The target is an aldehyde-activating protein from Pseudomonadota: MYTASCLCGAIALEIDAAIDAVQLCHCRECQKAQGGAFVAVAPVPRDALRLVRGADQLASYSASPGKRRVFCRDCGSPVYSERLDAPQTVRLRVGLIDGPLAAPVDGHAFTREQVCWFHIGDDAPRHEGPRPV

The starting binder is a 119-residue nanobody: QVQLQESGGGLVQPGGSLRLSCAASGFTLSRDDMSWVRQAPGEGREWVSSISGGRGETYYADSVKGRFTIARDNVKNTLYLLMDSLKSDDTAVYYCARYDKKQPLRLSWGQGTQVTVSS

Predicted structure:
């Protein structure tokens, strides 16, 4: 069981699933959505994610077909994303998890688009395009 | 109660056409982002097309661009997929899916309609 909250605290989640690894996506959309070098996510079952508060503060945006990014309309914190071709899974933004997360990075997607000012320092697999399913 | 009911599938020869329908109830279809997704036997689901809530901007997977058209009828509260120039690779169960803008963790979908393209 994990808890997560946005920067302003208006949105709170409970996650009833194991998080054993963190995935990084370096694509240009993720850079813009996160305002940084990459997004850090964990795939979790949709039914393991419970919204404790803040339903009125959730907003979403779709820059890519079949993918939707959900964020806090008050503070801007990215919360999760989802894809229609994998509807039972959401990609939780692990930075919102309260307390320490002892899961290592296990892969990097879209390194073809990675920024030049950040260097990957781990030995996790690097994929120029999408992560293998 | 939110419900989605797909229909209009069937058996068609290569090069043929079909129109799929998704009748929606329990919500105003034009306010939500709507999509078509398909699943061939033994494969994962593949996104096909989307139409945005409100403005109605349309998006297509490369595999169907130029052959399929997504549309909606706000009076009938119905989503359509107009399928032309069908190929055997288009054989699948087709589903419509809804993302609720007010309840983003809720995802609705129908039971699907079978499209079979064979000679």
């Amino acid at each position: 069981m994990y808890t997560a909250s946005c920067l302003c605290g208006a949105i709170a989640l409970e996650i009833d699933a194991a998080i054993d690894a963190v995935q990084l996506c370096h694509c240009r959309e993720c850079q813009k959505a996160q305002g940084g070098a990459f997004v850090a996510v964990a795939p979790v079952p949709r039914d393991a994610l419970r919204l404790v508060r803040g339903a009125d503060q959730l907003a979403s945006y779709s820059a890519s077909p079949g993918k939707r990014r959900v964020f806090c309309r008050d503070c801007g914190s990215p919360v999760y994303s989802e894809r229609l071709d994998a509807p039972q899974t959401v990609r939780l933004r692990v930075g919102l998890i309260d307390g320490p997360l002892a899961a290592p990075v296990d892969g990097h997607a879209f390194t073809r688009e990675q920024v030049c000012w950040f260097h990957i320092g781990d030995d996790a697999p690097r994929h120029e395009g999408p992560r293998p399913v | 109660q939110v419900q989605l009911q797909e229909s209009g599938g069937g058996l068609v020869q290569p090069g043929g056409s079909l129109r799929l329908s998704c009748a929606a109830s329990g919500f105003t279809l034009s306010r939500d982002d709507m999509s078509w997704v398909r699943q061939a036997p033994g494969e994962g689901r593949e996104w096909v097309s989307s139409i945005s809530g409100g403005r109605g901007e349309t998006y297509y997977a490369d595999s169907v661009k130029g052959r399929f058209t997504i549309a909606r009828d706000n009076v009938k509260n119905t989503l359509y997929l107009l399928m032309d120039s069908l190929k055997s690779d288009d054989t699948a169960v087709y589903y419509c899916a809804r993302y609720d803008k007010k309840q983003p963790l809720r995802l609705s979908w129908g039971q699907g309609t079978q499209v079979t393209v064979s000679s």

The site spans target strands carrying L58, R68, Y80 and E82, a helix carrying R46, and loops around P65 and L84. The nanobody meets it mainly with CDR3 and framework residues. Numbering is sequential along each chain and follows no antibody scheme.

All structures and binding effects here are computed, so treat them as plausible guesses rather than measurements. Each design mutates the template, the best binder so far.

## Design 1: D33S

Problem: After the D33S mutation in CDR1, does predicted binding go down?

Solution: Yes, it goes down. Binder D33 has no steady contact with the target, yet with serine the nanobody cannot be placed reliably. The contacts don't explain why.

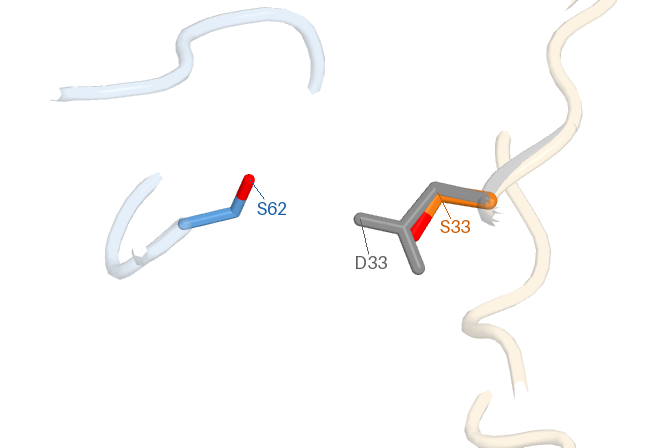
D33S overlaid on the template's pose near target S62, with the old side chain gray, the new one orange and the target blue. Each close-up shows one of several predicted models, with close polar atoms joined by dashes; the text goes by what most predictions agree on, which may be fewer bonds.

## Design 2: L107W

Problem: Does L107W in CDR3 favor or disfavor binding?

Solution: It is predicted to do neither, so leucine stays. Leucine touches target R46 and P87, while tryptophan keeps only R46. The pose shifts, and gains and losses elsewhere may cancel out.

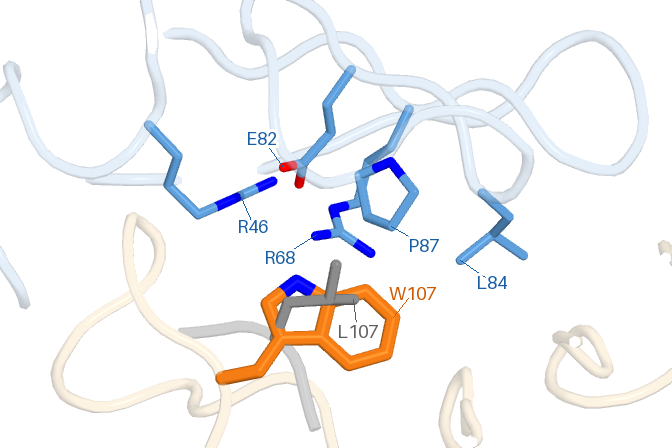
L107W with target R46, L84 and P87.

## Design 3: Y99H

Problem: If we introduce Y99H in CDR3, does binding go down?

Solution: Yes, predicted binding drops. Tyrosine rests against target R68, E82 and L84 and hydrogen-bonds to the L84 backbone. Histidine leaves the pose uncertain, perhaps because its smaller, more polar ring fills this space poorly.

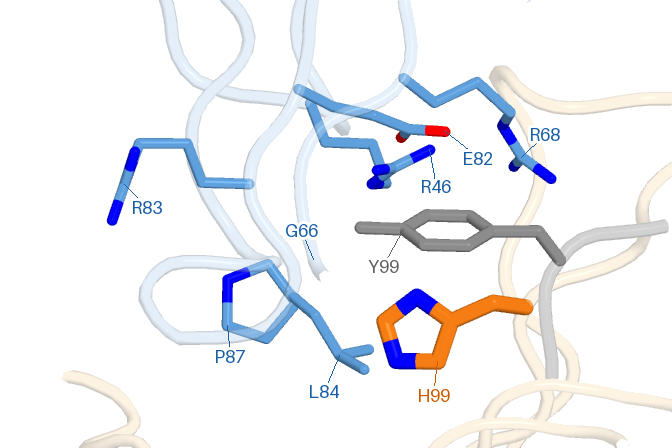
Y99H with target R68, E82 and L84.

## Design 4: S35D

Problem: Does S35D in CDR1 improve binding, or is it a liability?

Solution: It's a predicted liability. Serine sits against target L84, and aspartate yields no dependable pose. Burying a charge beside that leucine is probably costly.

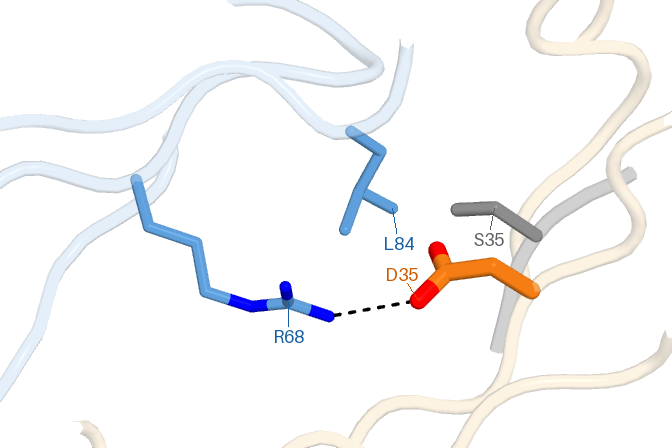
S35D with target R68 and L84.

## Design 5: P104W

Problem: With P104W in CDR3, would the complex be more or less stable?

Solution: More stable, as modelled, and P104W joins the template. Proline touches target L58, with backbone hydrogen bonds to R68 and Y80. Tryptophan trades those bonds for one to the target's A55 backbone and spreads across A55, L58, A59, S60, R68 and V70. Its broad ring likely helps by burying more surface. The pose also shifts, letting binder W47 hydrogen-bond to the backbone of target L84.

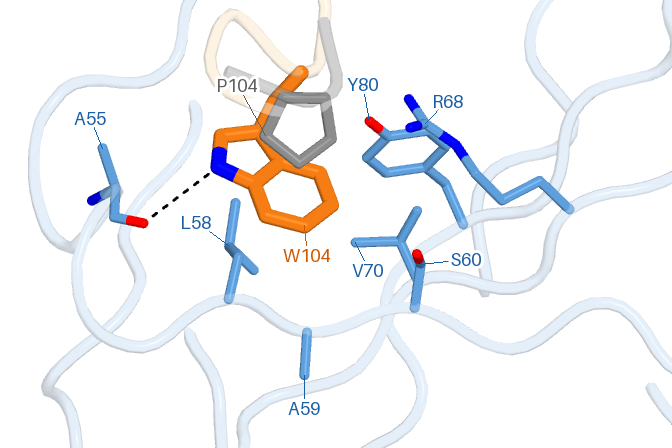
P104W with target A55, L58, R68 and V70.

## Design 6: S50H

Problem: After the S50H mutation in CDR2, does predicted binding fall?

Solution: Yes, sharply. In this template, serine tucks against target L84 and hydrogen-bonds to its backbone. Histidine may be too bulky for the gap, and no convincing pose emerges.

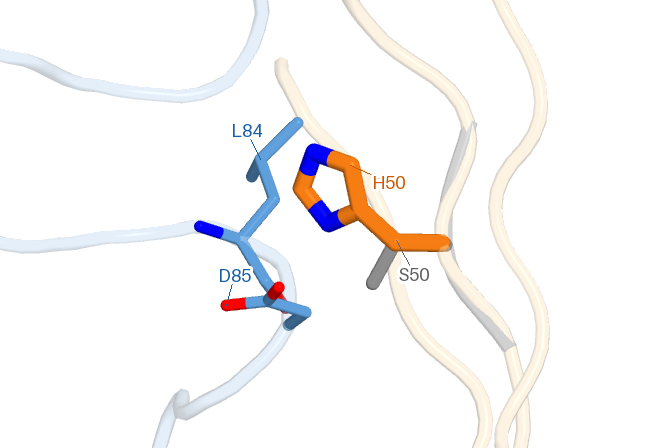
S50H overlaid on the template's pose, with target L84 and D85.

## Design 7: Y99F

Problem: Is Y99F favorable or unfavorable for binding?

Solution: Favorable in the prediction, and Y99F is carried forward. Tyrosine now touches target E82, L84 and P87 and hydrogen-bonds to the R83 backbone. Phenylalanine, in a shifted pose, lies against target G66, K67, R68, E82, R83 and L84. Losing the hydroxyl costs a hydrogen bond but may free the ring to settle between these two stretches of chain.

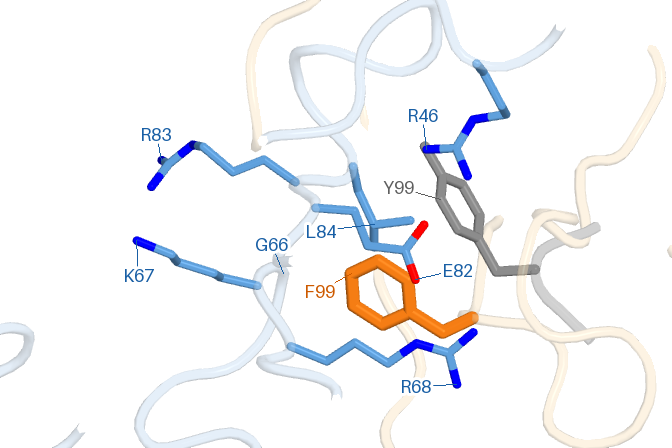
Y99F with target G66, K67, R68, E82, R83 and L84.

## Design 8: G54D

Problem: If we introduce G54D in CDR2, does binding drop?

Solution: No, predicted binding holds steady, and the template keeps glycine. Neither residue makes a lasting target contact, which probably explains the tolerance, although contacts with target P65 and D85 are lost elsewhere.

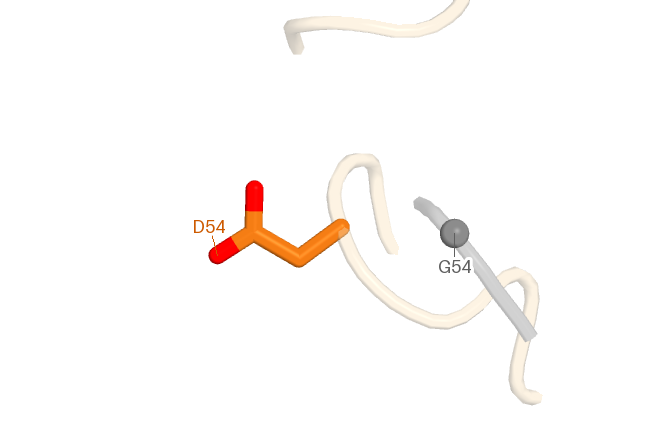
G54D, with no target residue close enough to draw.

## Design 9: F99R

Problem: Is F99R an improvement or a liability?

Solution: A liability for predicted binding. Arginine gains a salt bridge to target E82 and a hydrogen bond to the P65 backbone, but of phenylalanine's packing partners it keeps only R68 and L84. It also brings positive charge close to target R68. Repulsion and lost packing plausibly outweigh the new bonds.

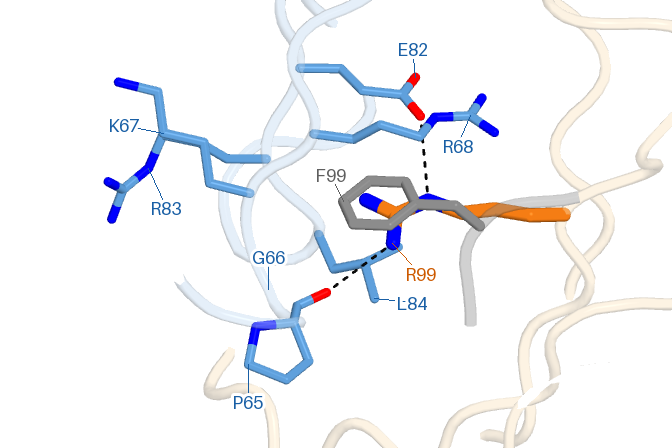
F99R with target P65, R68, E82 and L84.

## Design 10: D33T

Problem: Would D33T make the complex more or less stable?

Solution: Far less stable, by prediction. Aspartate only grazes target S62, yet threonine leaves no trustworthy pose. As with serine, the contacts offer little explanation.

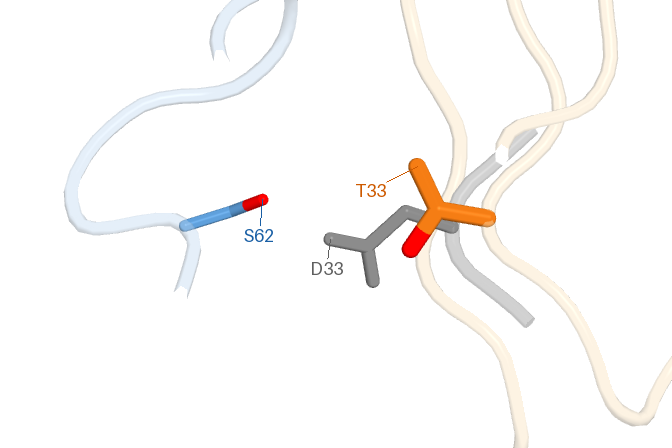
D33T with target S62.

## Design 11: F99W

Problem: After the F99W mutation, does computed binding weaken?

Solution: Yes, it weakens. Tryptophan touches the same target residues as phenylalanine, but binder A97 loses target L84, and binder D100 loses its backbone hydrogen bond to target R68. Both losses also occur with arginine, suggesting that longer side chains disturb their neighbors.

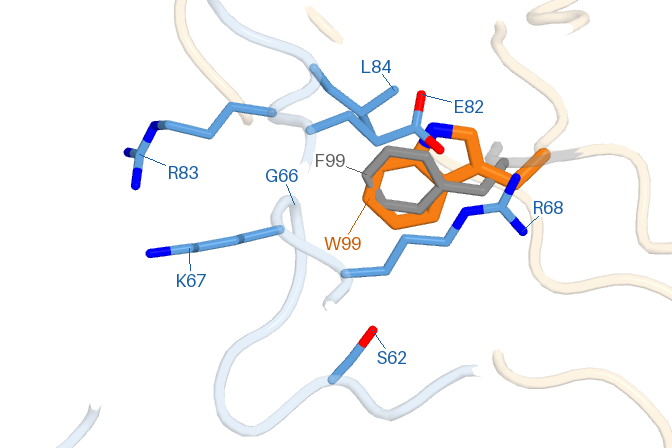
F99W with target G66, R68, E82 and L84.

## Design 12: W104F

Problem: Does W104F favor or disfavor binding?

Solution: It strongly disfavors predicted binding. Phenylalanine cannot make tryptophan's hydrogen bond to target A55. It keeps target L51 and L58 but otherwise moves to L13, L49, R50 and Y80, apparently a poorer seat. Binder F99 also loses target K67 and R83.

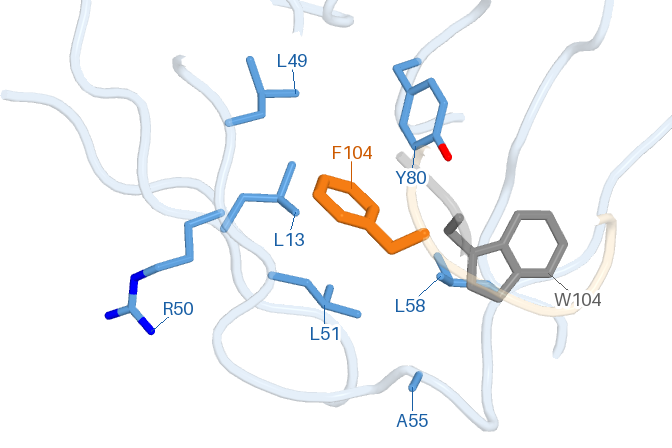
W104F with target L13, L49, L51, A55, L58 and Y80.

## Design 13: L105D

Problem: If we put L105D into CDR3, does binding go down?

Solution: Yes, predicted binding drops steeply. Leucine nestles against target L49, R50 and Y80 while its backbone hydrogen-bonds to R46. With aspartate the binder finds no reliable placement, probably because a short, charged side chain suits this largely greasy patch poorly.

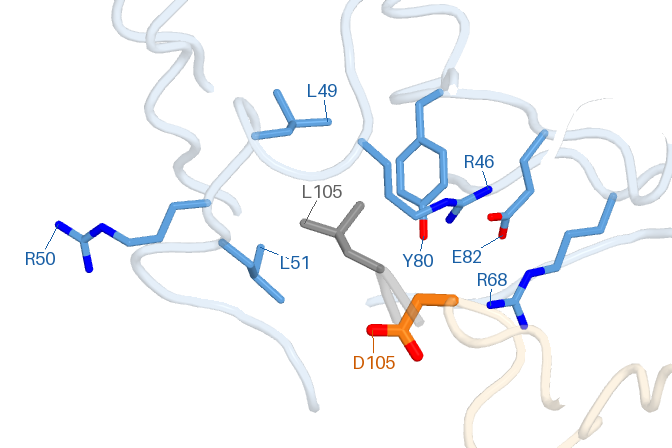
L105D overlaid on the template's pose, with target R46, L49, R50 and Y80.

## Design 14: W104Y

Problem: Does W104Y help binding, or is it a liability?

Solution: It's expected to be a liability. Tyrosine keeps much of tryptophan's footprint but loses target L51 and A55, including the hydrogen bond. Tryptophan's larger ring system and its NH seem to matter.

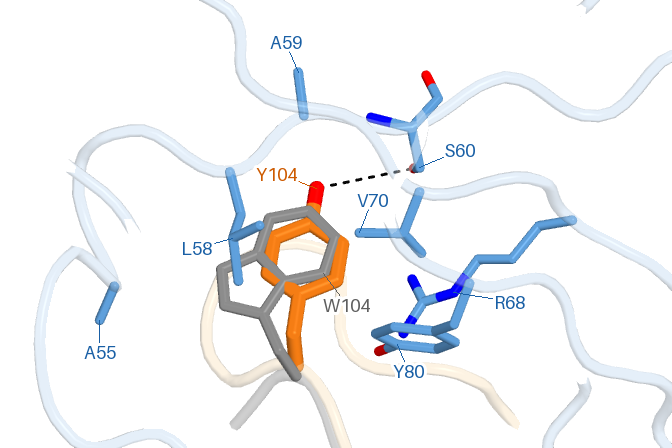
W104Y with target A55, L58, R68 and V70.

## Design 15: F99P

Problem: If F99P went into the binder, would the complex gain or lose stability?

Solution: The modelled complex is far less stable. Phenylalanine's broad packing shrinks to a brush with target R68, and the pose shifts. Proline likely leaves a hollow and may also distort CDR3.

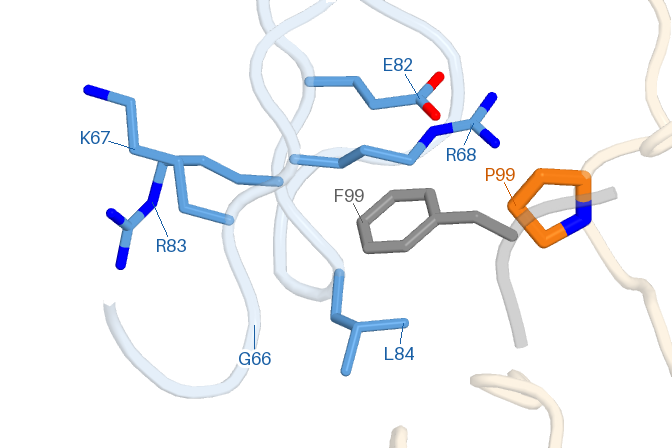
F99P with target G66, R68, E82 and L84.

## Design 16: L107I

Problem: After the L107I mutation, does predicted binding go down?

Solution: No, it goes up, and L107I enters the template. Isoleucine keeps leucine's contacts with target R46 and P87 and adds L84. The two side chains are the same size, so the gain probably comes from branching closer to the backbone.

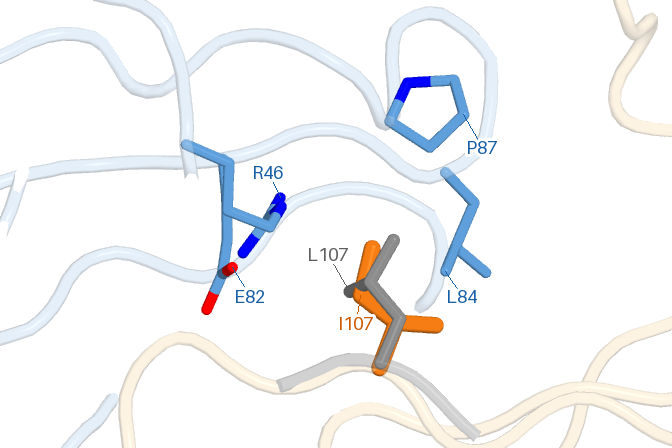
L107I with target R46, L84 and P87.

## What this target wants

The best design combines P104W, Y99F and L107I and is predicted to bind far better than the start: QVQLQESGGGLVQPGGSLRLSCAASGFTLSRDDMSWVRQAPGEGREWVSSISGGRGETYYADSVKGRFTIARDNVKNTLYLLMDSLKSDDTAVYYCARFDKKQWLRISWGQGTQVTVSS

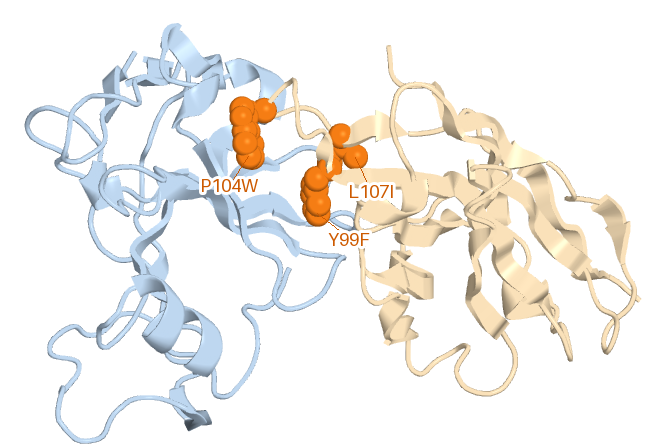
The final complex, with the target pale blue, the binder pale orange and the mutated side chains as orange spheres.

The predictions favor a closely fitted, hydrophobic CDR3. Binder position 104 does best with tryptophan, which covers the surface around target L58 and hydrogen-bonds to the A55 backbone. Binder position 99 prefers phenylalanine between target R68 and L84, ahead of every larger, smaller or more polar option tried. Leucine suits binder position 105, against target L49 and Y80, and isoleucine suits 107, against target R46, L84 and P87.

Around this core, binder V37 and A97 meet target L84, binder W109 meets target P87, and binder D33, S50 and Y59 meet target P65.

In the binder, the predictions argue against aspartate at 35 or 105, histidine at 50, and smaller rings at 104. They also favor keeping D33, whose sparse contacts understate the cost of replacing it.